User: The target is a DUF4376 domain-containing protein, or possibly one domain of it: MIQHREDSIRGMRLERLGIQPPADWNDVEQVRAVKKQEIGAECSAAIYAGVDVGGSHYSLTEHDQTELMAQAQTVKEGAAAVPYHADGELCRMYPAEEFTALAQAATAHVFYHRTYCNHVNAWISRADLAELDSIKYGAELPADLKKSMAAIIAAAGGGDGA

The starting binder is this nanobody: QVQLQESGGGLVQAGGSLRLTCALSERARLMAAYGWFRQPPGKEREFVASLSSTGRYTHYTDSVKGRFTISRDNAENTLYLQMNSLKTEDTAVYYCAAGYNYYATTPELYKYWGQGTQVTVSS

Predicted starting complex, target first:
């Protein structure tokens, strides 16, 4: 019977992520709680994987995000250029315009994944066991949540002020 | 400024092929993502394909997978959409776009847009 083997494989994968598997795979509340933790871990991994900008790649670990924000503030305060580097490249001076484009891409990337993860969590909270199996990071949201997320993304993209 | 200009649209028979071209300004080199969208007659603009600025990641809407290929020529600063095995359902105005997030399949995440080029697929 393949069900027991699949539960064991899922359990081992969750434990590698630092997530306690559900004690009862048939208890919808336990499965929802575990699914939210799994989705959260995948959201963090997607954020940390970073962005491609201008033909280069930039990881966005917590440290990278902190450094990027500090340099973005320095540009905002009037610096004509700031030091930074892409993955696998030497540090160089980035003109303010170029660095601003990088910061905008990084901000959009983080905001997209945080917002998507938030909407997946709302989906998880209402899904039954059968539907929960289909919820994976990257899955298309149900129509109402898709519309909600699109409205939030549009509002944030148009309103640069916060 | 970031500017995009499509070309290569036209009338083509079903089963045929067409290659769309999007000329990217020098400032478009700073973007993270490039994409193609289309607006069929009487419908909302819909996602077709996207490409990260390094070419490492591509995404396609299901209805075009295996028929369309997005690509970019960095030397010419040009984005392409190769469209094979065209169907009448592919009839639309096609737009190229650029933005900061290549995971996105919605128009709201693409900041800069071309003017559009008409593709008409006759039966």
């Amino acid at each position: 019977m393949i069900q027991h083997r699949e539960d064991s494989i899922r359990g081992m994968r969750l434990e590698r992520l630092g997530i306690q598997p559900p004690a009862d795979w048939n208890d919808v509340e336990q499965v929802r709680a575990v699914k939210k933790q799994e989705i959260g871990a995948e959201c963090s991994a997607a954020i940390y994987a970073g962005v491609d900008v201008g033909g280069s790649h930039y990881s966005l670990t917590e440290h990278d995000q902190t450094e990027l924000m500090a340099q973005a503030q320095t540009v905002k305060e009037g610096a004509a250029a700031v030091p930074y580097h892409a993955d696998g490249e030497l540090c160089r001076m980035y003109p303010a315009e170029e660095f601003t484009a990088l910061a905008q891409a990084a901000t959009a990337h983080v905001f997209y994944h945080r917002t998507y993860c938030n909407h997946v969590n709302a989906w998880i909270s209402r899904a039954d066991l059968a539907e929960l199996d289909s919820i994976k990071y990257g899955a298309e949201l149900p129509a109402d949540l898709k519309k909600s997320m699109a409205a939030i993304i549009a509002a944030a993209g148009g309103g640069d002020g916060a | 400024q970031v500017q995009l200009q499509e070309s290569g649209g036209g009338l083509v028979q079903a089963g045929g092929s067409l290659r769309l071209t999007c000329a990217l300004s020098e400032r478009a080199r700073l973007m993270a993502a490039y994409g193609w969208f289309r607006q069929p007659p009487g419908k909302e603009r819909e996602f077709v394909a996207s490409l990260s600025s390094t070419g490492r990641y591509t995404h396609y809407t299901d209805s075009v997978k295996g028929r369309f290929t997005i690509s970019r020529d960095n030397a010419e600063n040009t984005l392409y959409l190769q469209m094979n095995s065209l169907k009448t359902e592919d009839t639309a105005v096609y737009y190229c776009a650029a933005g900061y997030n290549y995971y996105a399949t919605t128009p709201e995440l693409y900041k800069y847009w071309g003017q559009g080029t008409q593709v008409t697929v006759s039966s």

Where do they meet?

Advisor: The nanobody's CDR1 and CDR2 approach a target strand and loop running from Val51 to His57. CDR1 also reaches the target helix around Glu97, and CDR3 follows that helix toward Tyr112. Numbering is sequential along each chain, without an antibody scheme. All structures and outcomes here are model predictions, untested by experiment. Each trial is compared with the parent, the best design so far.

User: What happens with the binder substitutions leucine 30 to isoleucine and alanine 104 to leucine?

Advisor: Leu30 in CDR1 rests against target Glu98 and Ala101, while Ala104 in CDR3 only grazes target Tyr112. Predicted binding is improved, and both substitutions enter the parent. Ile30 extends its contact to target Glu97, and Leu104 settles against Tyr112. Fuller nonpolar contact probably helps, though neither substitution can be credited separately.

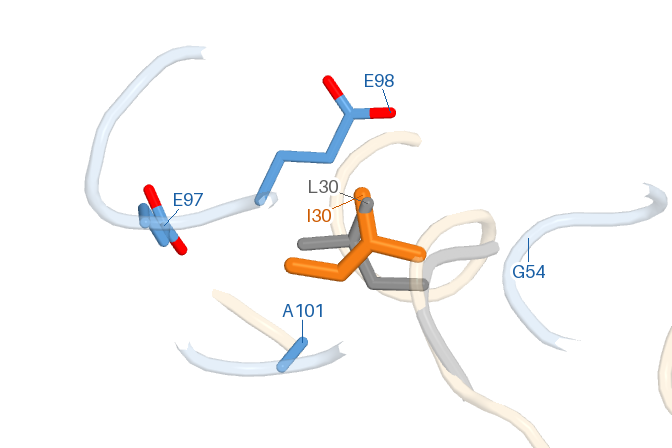
Leucine 30 to isoleucine near target Glu97, Glu98 and Ala101, with the old side chain gray, the new one orange and the target blue. Dashes in these pictures mark polar contacts in a single prediction; the discussion ignores those that don't recur across predictions.

User: What about serine 53 to alanine with threonine 54 to serine?

Advisor: Both lie in CDR2. Ser53 hydrogen-bonds to the backbone of target Val53, Gly54 and Gly55, while Thr54 hydrogen-bonds to target Asp52 and lies against Gly55 and Ser56. The pair is predicted to be strongly deleterious, leaving no reliable binding pose. Losing the serine's hydroxyl, the threonine's methyl or both may loosen the fit to this loop.

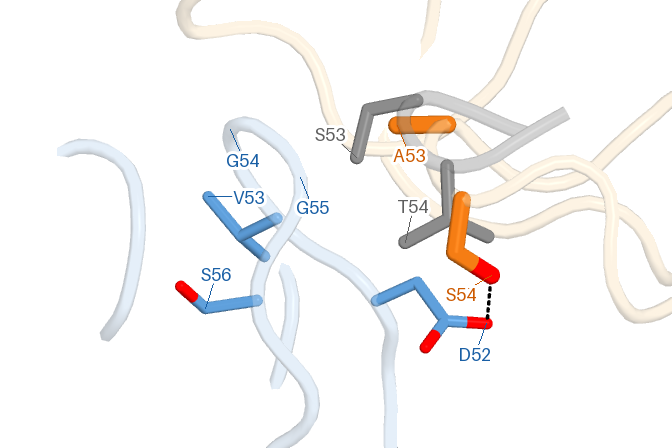
Serine 53 to alanine and threonine 54 to serine, beside target Asp52 through Ser56.

User: And alanine 32 to glycine?

Advisor: Ala32 in CDR1 touches target Val53. Predicted binding is unchanged, so the parent keeps alanine. Glycine only brushes target Asp52, Val53 and Gly54, while binder Tyr103 gains a hydrogen bond to target His109 and loses contact with His113. The methyl group seems dispensable.

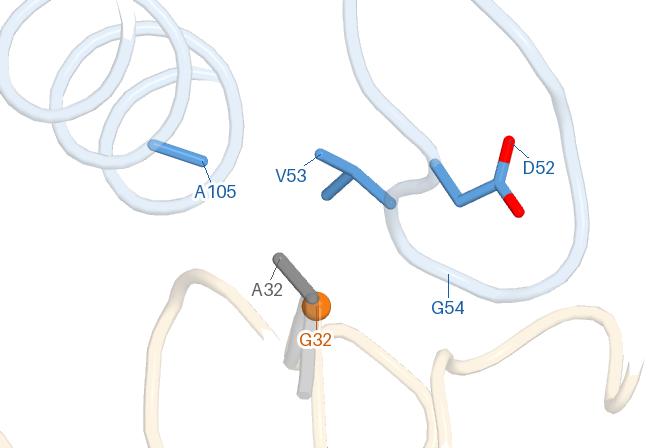
Alanine 32 to glycine, near target Asp52, Val53 and Gly54.

User: What does glutamate 108 to asparagine do?

Advisor: Glu108 in CDR3 has no consistent contact with the target. Predicted binding is reduced, and the substitution is dropped. Asparagine forms a hydrogen bond to the backbone of target Ala154, while binder Tyr103 loses contact with target His113. These changes do not clearly explain the decline.

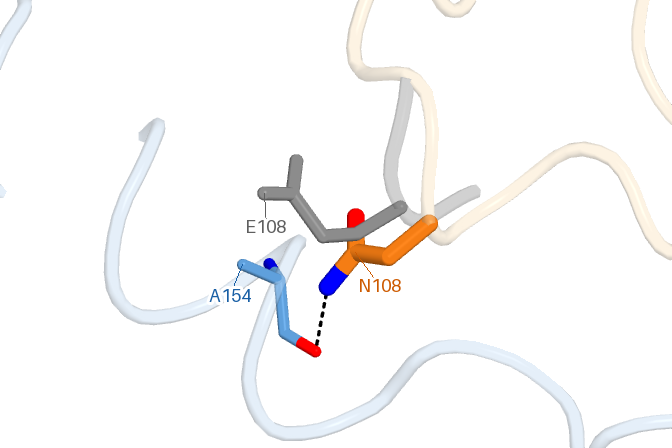
Glutamate 108 to asparagine, near target Ala154.

User: How about methionine 31 to serine with alanine 32 to isoleucine?

Advisor: Met31 makes a backbone-to-backbone hydrogen bond with target Gly54, and Ala32 meets target Val53. Together the substitutions greatly reduce predicted binding, and the complex becomes uncertain. Serine could in principle keep a backbone bond, so crowding by isoleucine is plausible, but the pair cannot establish that.

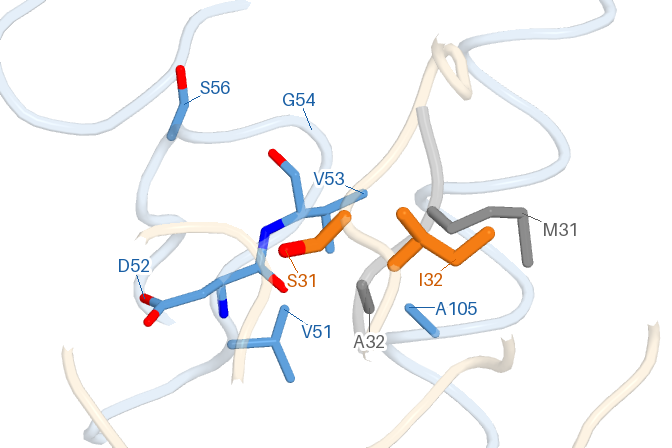
Methionine 31 to serine and alanine 32 to isoleucine, overlaid on the parent's pose near target Val53 and Gly54.

User: What about asparagine 101 to histidine with leucine 109 to proline?

Advisor: In CDR3, Asn101 skims target Ala108, His109 and Tyr112, and Leu109 leans on target Ile153 and Gly157. The combination is predicted to be neutral and is not kept. Histidine contacts target Ala108 and Tyr112 and hydrogen-bonds to the Ala108 backbone, whereas proline makes no lasting contact. A gain at one position may offset a loss at the other.

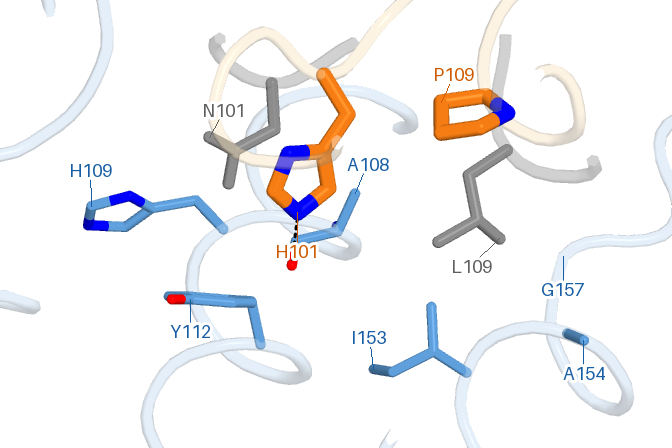
Asparagine 101 to histidine and leucine 109 to proline, with target Ala108, Tyr112, Ile153 and Gly157.

User: And isoleucine 30 to arginine?

Advisor: Ile30 sits against target Glu97, Glu98 and Ala101. Predicted binding is sharply reduced. Arginine forms a salt bridge with Glu97 and still touches Glu98, but leaves Ala101, and binder Ala32 loses target Val53. An exposed salt bridge often contributes little, and here it apparently cannot replace a compact hydrophobic fit.

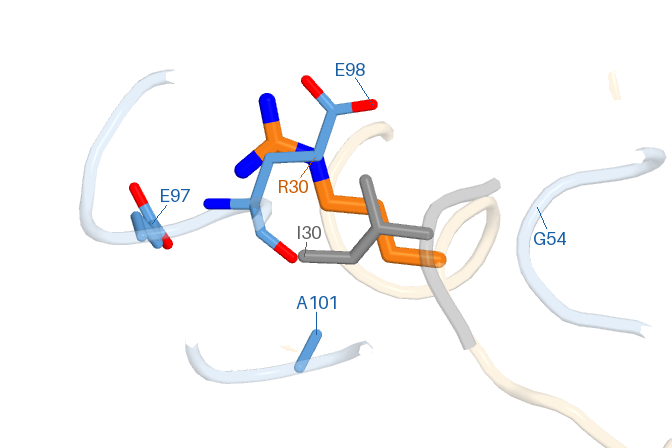
Isoleucine 30 to arginine, near target Glu97, Glu98 and Ala101.

User: What follows from tyrosine 100 to arginine with tyrosine 103 to histidine?

Advisor: Tyr100 in CDR3 covers target Ala101, Gln104 and Ala105, hydrogen-bonding to Gln104. Tyr103 contacts target Tyr112 and His113. This trial is predicted to be highly deleterious, with no dependable pose. Placing a charge over the alanines could be costly, as could shrinking the ring at 103, but the effects are not separated.

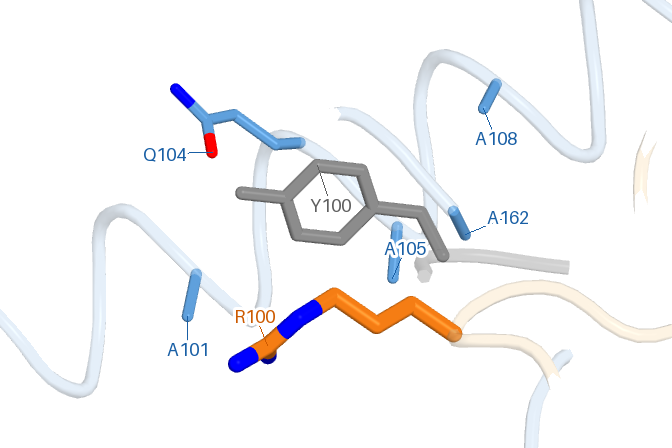
Tyrosine 100 to arginine, near target Ala101, Gln104 and Ala105.

User: What about asparagine 101 to leucine?

Advisor: Asn101 makes only glancing contact with target Ala108, His109 and Tyr112. Predicted binding is improved, and Leu101 joins the parent. Leucine nestles against target Ala108 and His109, and binder Tyr103 gains a hydrogen bond to His109. Binder Arg56 and Tyr100 lose their hydrogen bonds to target His57 and Gln104, respectively. A nonpolar side chain probably suits this patch of helix well enough to outweigh those losses.

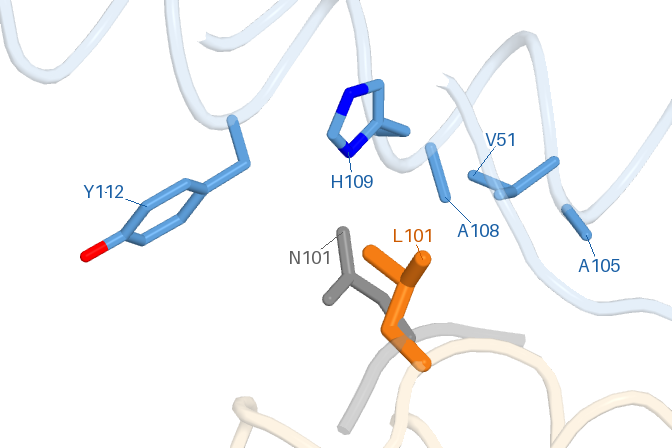
Asparagine 101 to leucine, with target Val51, Ala105, Ala108 and His109.

User: And alanine 32 to glycine on this parent?

Advisor: Ala32 still touches target Val53. This time the substitution is predicted to be beneficial, and it is carried forward. Glycine again only brushes target Asp52, Val53 and Gly54, so contacts do not explain the gain. The parent now has Leu101, which suggests that the value of extra room or flexibility at 32 depends on the residue at 101.

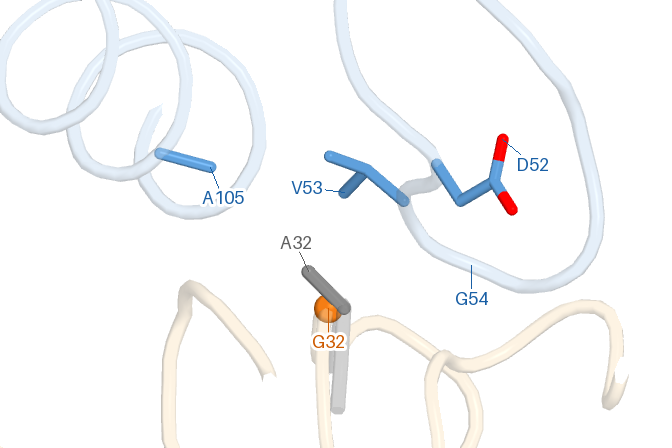
Alanine 32 to glycine, beside target Asp52, Val53 and Gly54.

User: What does threonine 54 to phenylalanine do?

Advisor: Thr54 hydrogen-bonds to target Asp52 and fits against Gly55 and Ser56. Predicted binding is greatly reduced, and no convincing pose emerges. Phenylalanine cannot make that side-chain bond, and its ring is probably too large for the space.

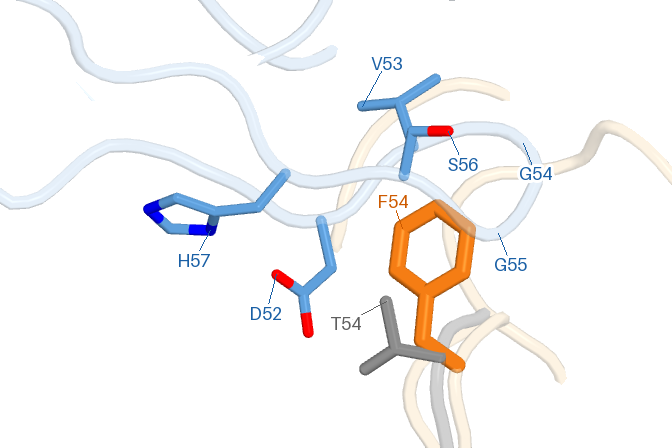
Threonine 54 to phenylalanine, overlaid on the parent's pose near target Asp52, Gly55 and Ser56.

User: How about serine 53 to aspartate?

Advisor: Ser53 hydrogen-bonds to the backbone of target Val53, Gly54 and Gly55. The change is predicted to be strongly deleterious. Aspartate keeps the bonds to Gly54 and Gly55 but loses the one to Val53, and binder Ser52 loses its bond to target Asp52. Unlike a hydroxyl, a carboxylate cannot donate a hydrogen bond, and it may also be repelled by Asp52.

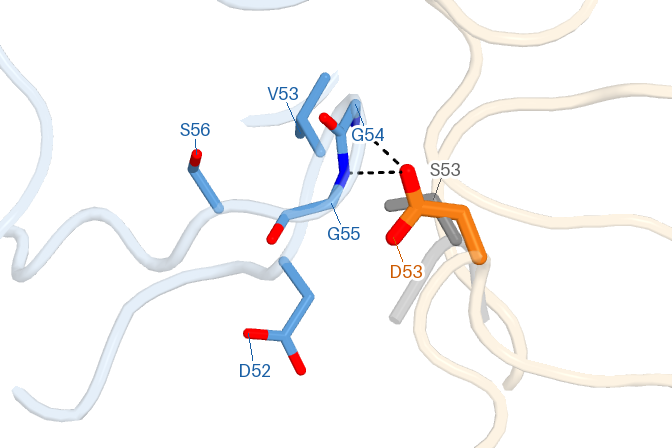
Serine 53 to aspartate, beside target Asp52 through Ser56.

User: And tyrosine 100 to leucine?

Advisor: In this parent, Tyr100 lies across target Ala101, Gln104 and Ala105 without a hydrogen bond. Predicted binding is essentially unchanged, so tyrosine stays. Leucine retains contact with Gln104 and Ala105, suggesting that hydrophobic coverage matters more here than the ring or its hydroxyl.

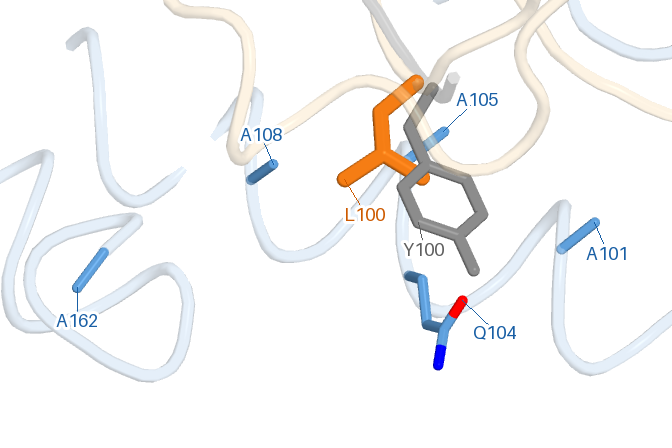
Tyrosine 100 to leucine, with target Ala101, Gln104 and Ala105.

User: What about serine 53 to arginine with tyrosine 57 to leucine?

Advisor: Ser53 bonds to the target loop's backbone, while Tyr57, also in CDR2, only grazes target Asp52. Predicted binding is severely reduced, and the binder's placement is uncertain. Arginine probably cannot fit where the small serine does, though the change at 57 may contribute.

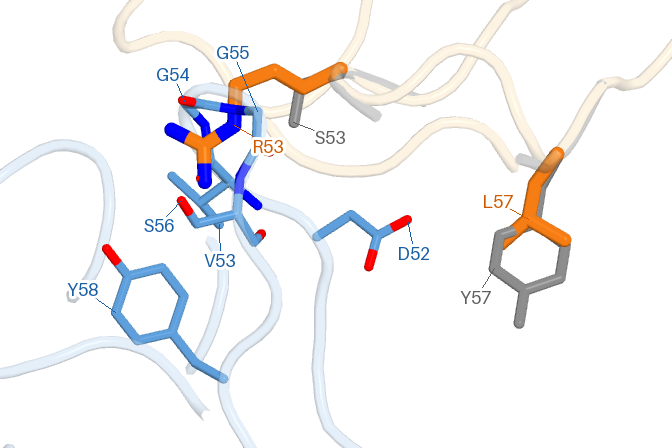
Serine 53 to arginine and tyrosine 57 to leucine, overlaid on the parent's pose near target Asp52 through Ser56.

User: What happens with glycine 32 to leucine and threonine 54 to alanine?

Advisor: Gly32 lightly touches target Asp52, Val53 and Gly54, and Thr54 hydrogen-bonds to target Asp52. The pair is predicted to be highly deleterious and yields no trustworthy pose. Added bulk at 32 or the missing hydroxyl at 54 could each be responsible.

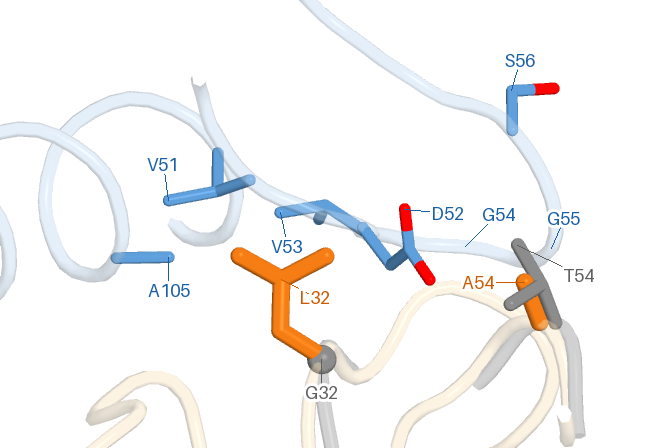
Glycine 32 to leucine and threonine 54 to alanine, overlaid on the parent's pose near target Val51 through Ser56.

User: And glycine 32 to phenylalanine?

Advisor: Gly32 sits just within reach of target Asp52, Val53 and Gly54. Predicted binding is greatly reduced, without a reliable pose. This substitution isolates position 32 and suggests there is little room there, consistent with the paired trials containing isoleucine and leucine.

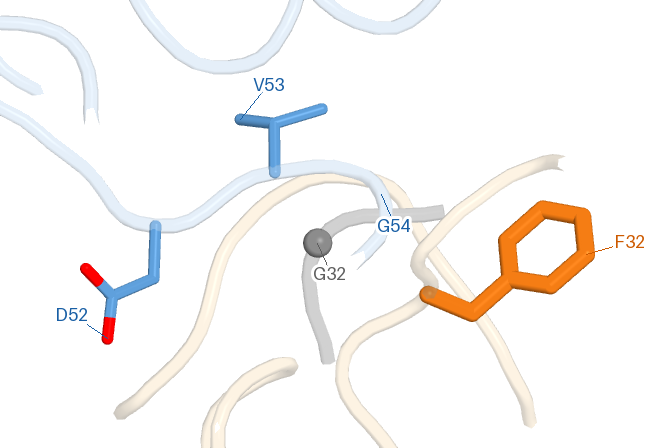
Glycine 32 to phenylalanine, overlaid on the parent's pose near target Asp52, Val53 and Gly54.

User: What about tyrosine 100 to lysine?

Advisor: Tyr100 covers target Ala101, Gln104 and Ala105. Lysine is predicted to be strongly deleterious, leaving the pose unresolved. Since leucine is tolerated and the arginine-containing pair also fares badly, positive charge against this largely nonpolar patch is the likely problem.

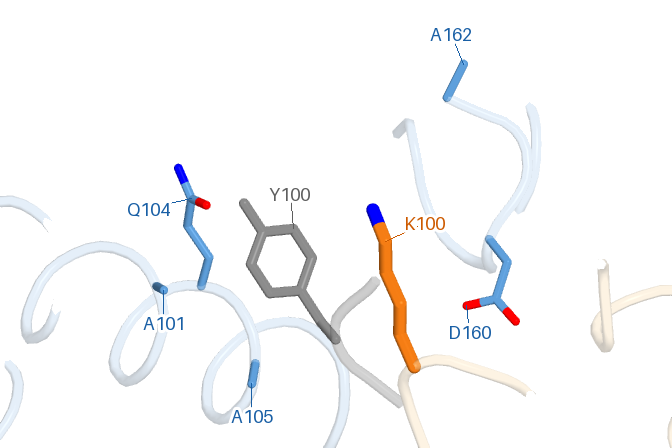
Tyrosine 100 to lysine, near target Ala101, Gln104 and Ala105.

User: Which design is best overall?

Advisor: The parent carrying leucine 30 to isoleucine, alanine 32 to glycine, asparagine 101 to leucine and alanine 104 to leucine. Its predicted binding is greatly improved over the start, and its interface is modelled with confidence.

Its sequence is: QVQLQESGGGLVQAGGSLRLTCALSERARIMGAYGWFRQPPGKEREFVASLSSTGRYTHYTDSVKGRFTISRDNAENTLYLQMNSLKTEDTAVYYCAAGYLYYLTTPELYKYWGQGTQVTVSS

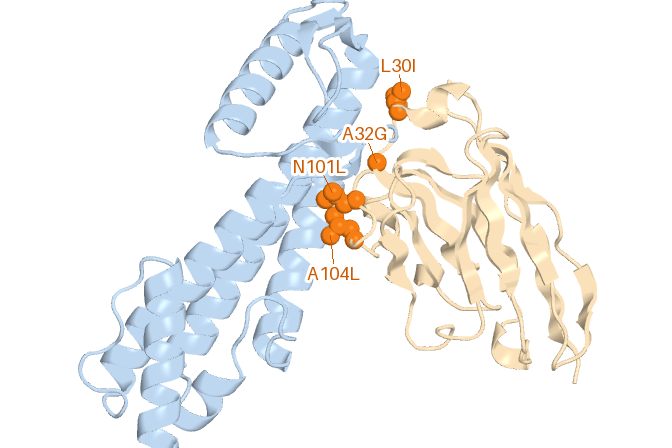
The whole final complex, with the target pale blue, the binder pale orange and side chains that differ from the start as orange spheres.

User: What does this target want from a binder?

Advisor: At the target's strand and loop, the predictions favor small, closely fitted residues. Binder Ser53 bonds to the loop backbone, while Ser52 and Thr54 hydrogen-bond to target Asp52 and Arg56 forms a salt bridge with it. Binder Met31 bonds to target Gly54 through its backbone, and position 32 is best kept tiny, preferably glycine when Leu101 is present.

Along the helix, they favor hydrophobic coverage: binder Ile30 by target Ala101, tyrosine or leucine at 100 over target Gln104 and Ala105, Leu101 against target Ala108 and His109, and Tyr103 and Leu104 at target Tyr112. They disfavor bulk at binder positions 32 and 54, charge at 53, positive charge at 30 or 100, and replacing Glu108 with asparagine. A new salt bridge or hydrogen bond alone is no assurance of better predicted binding.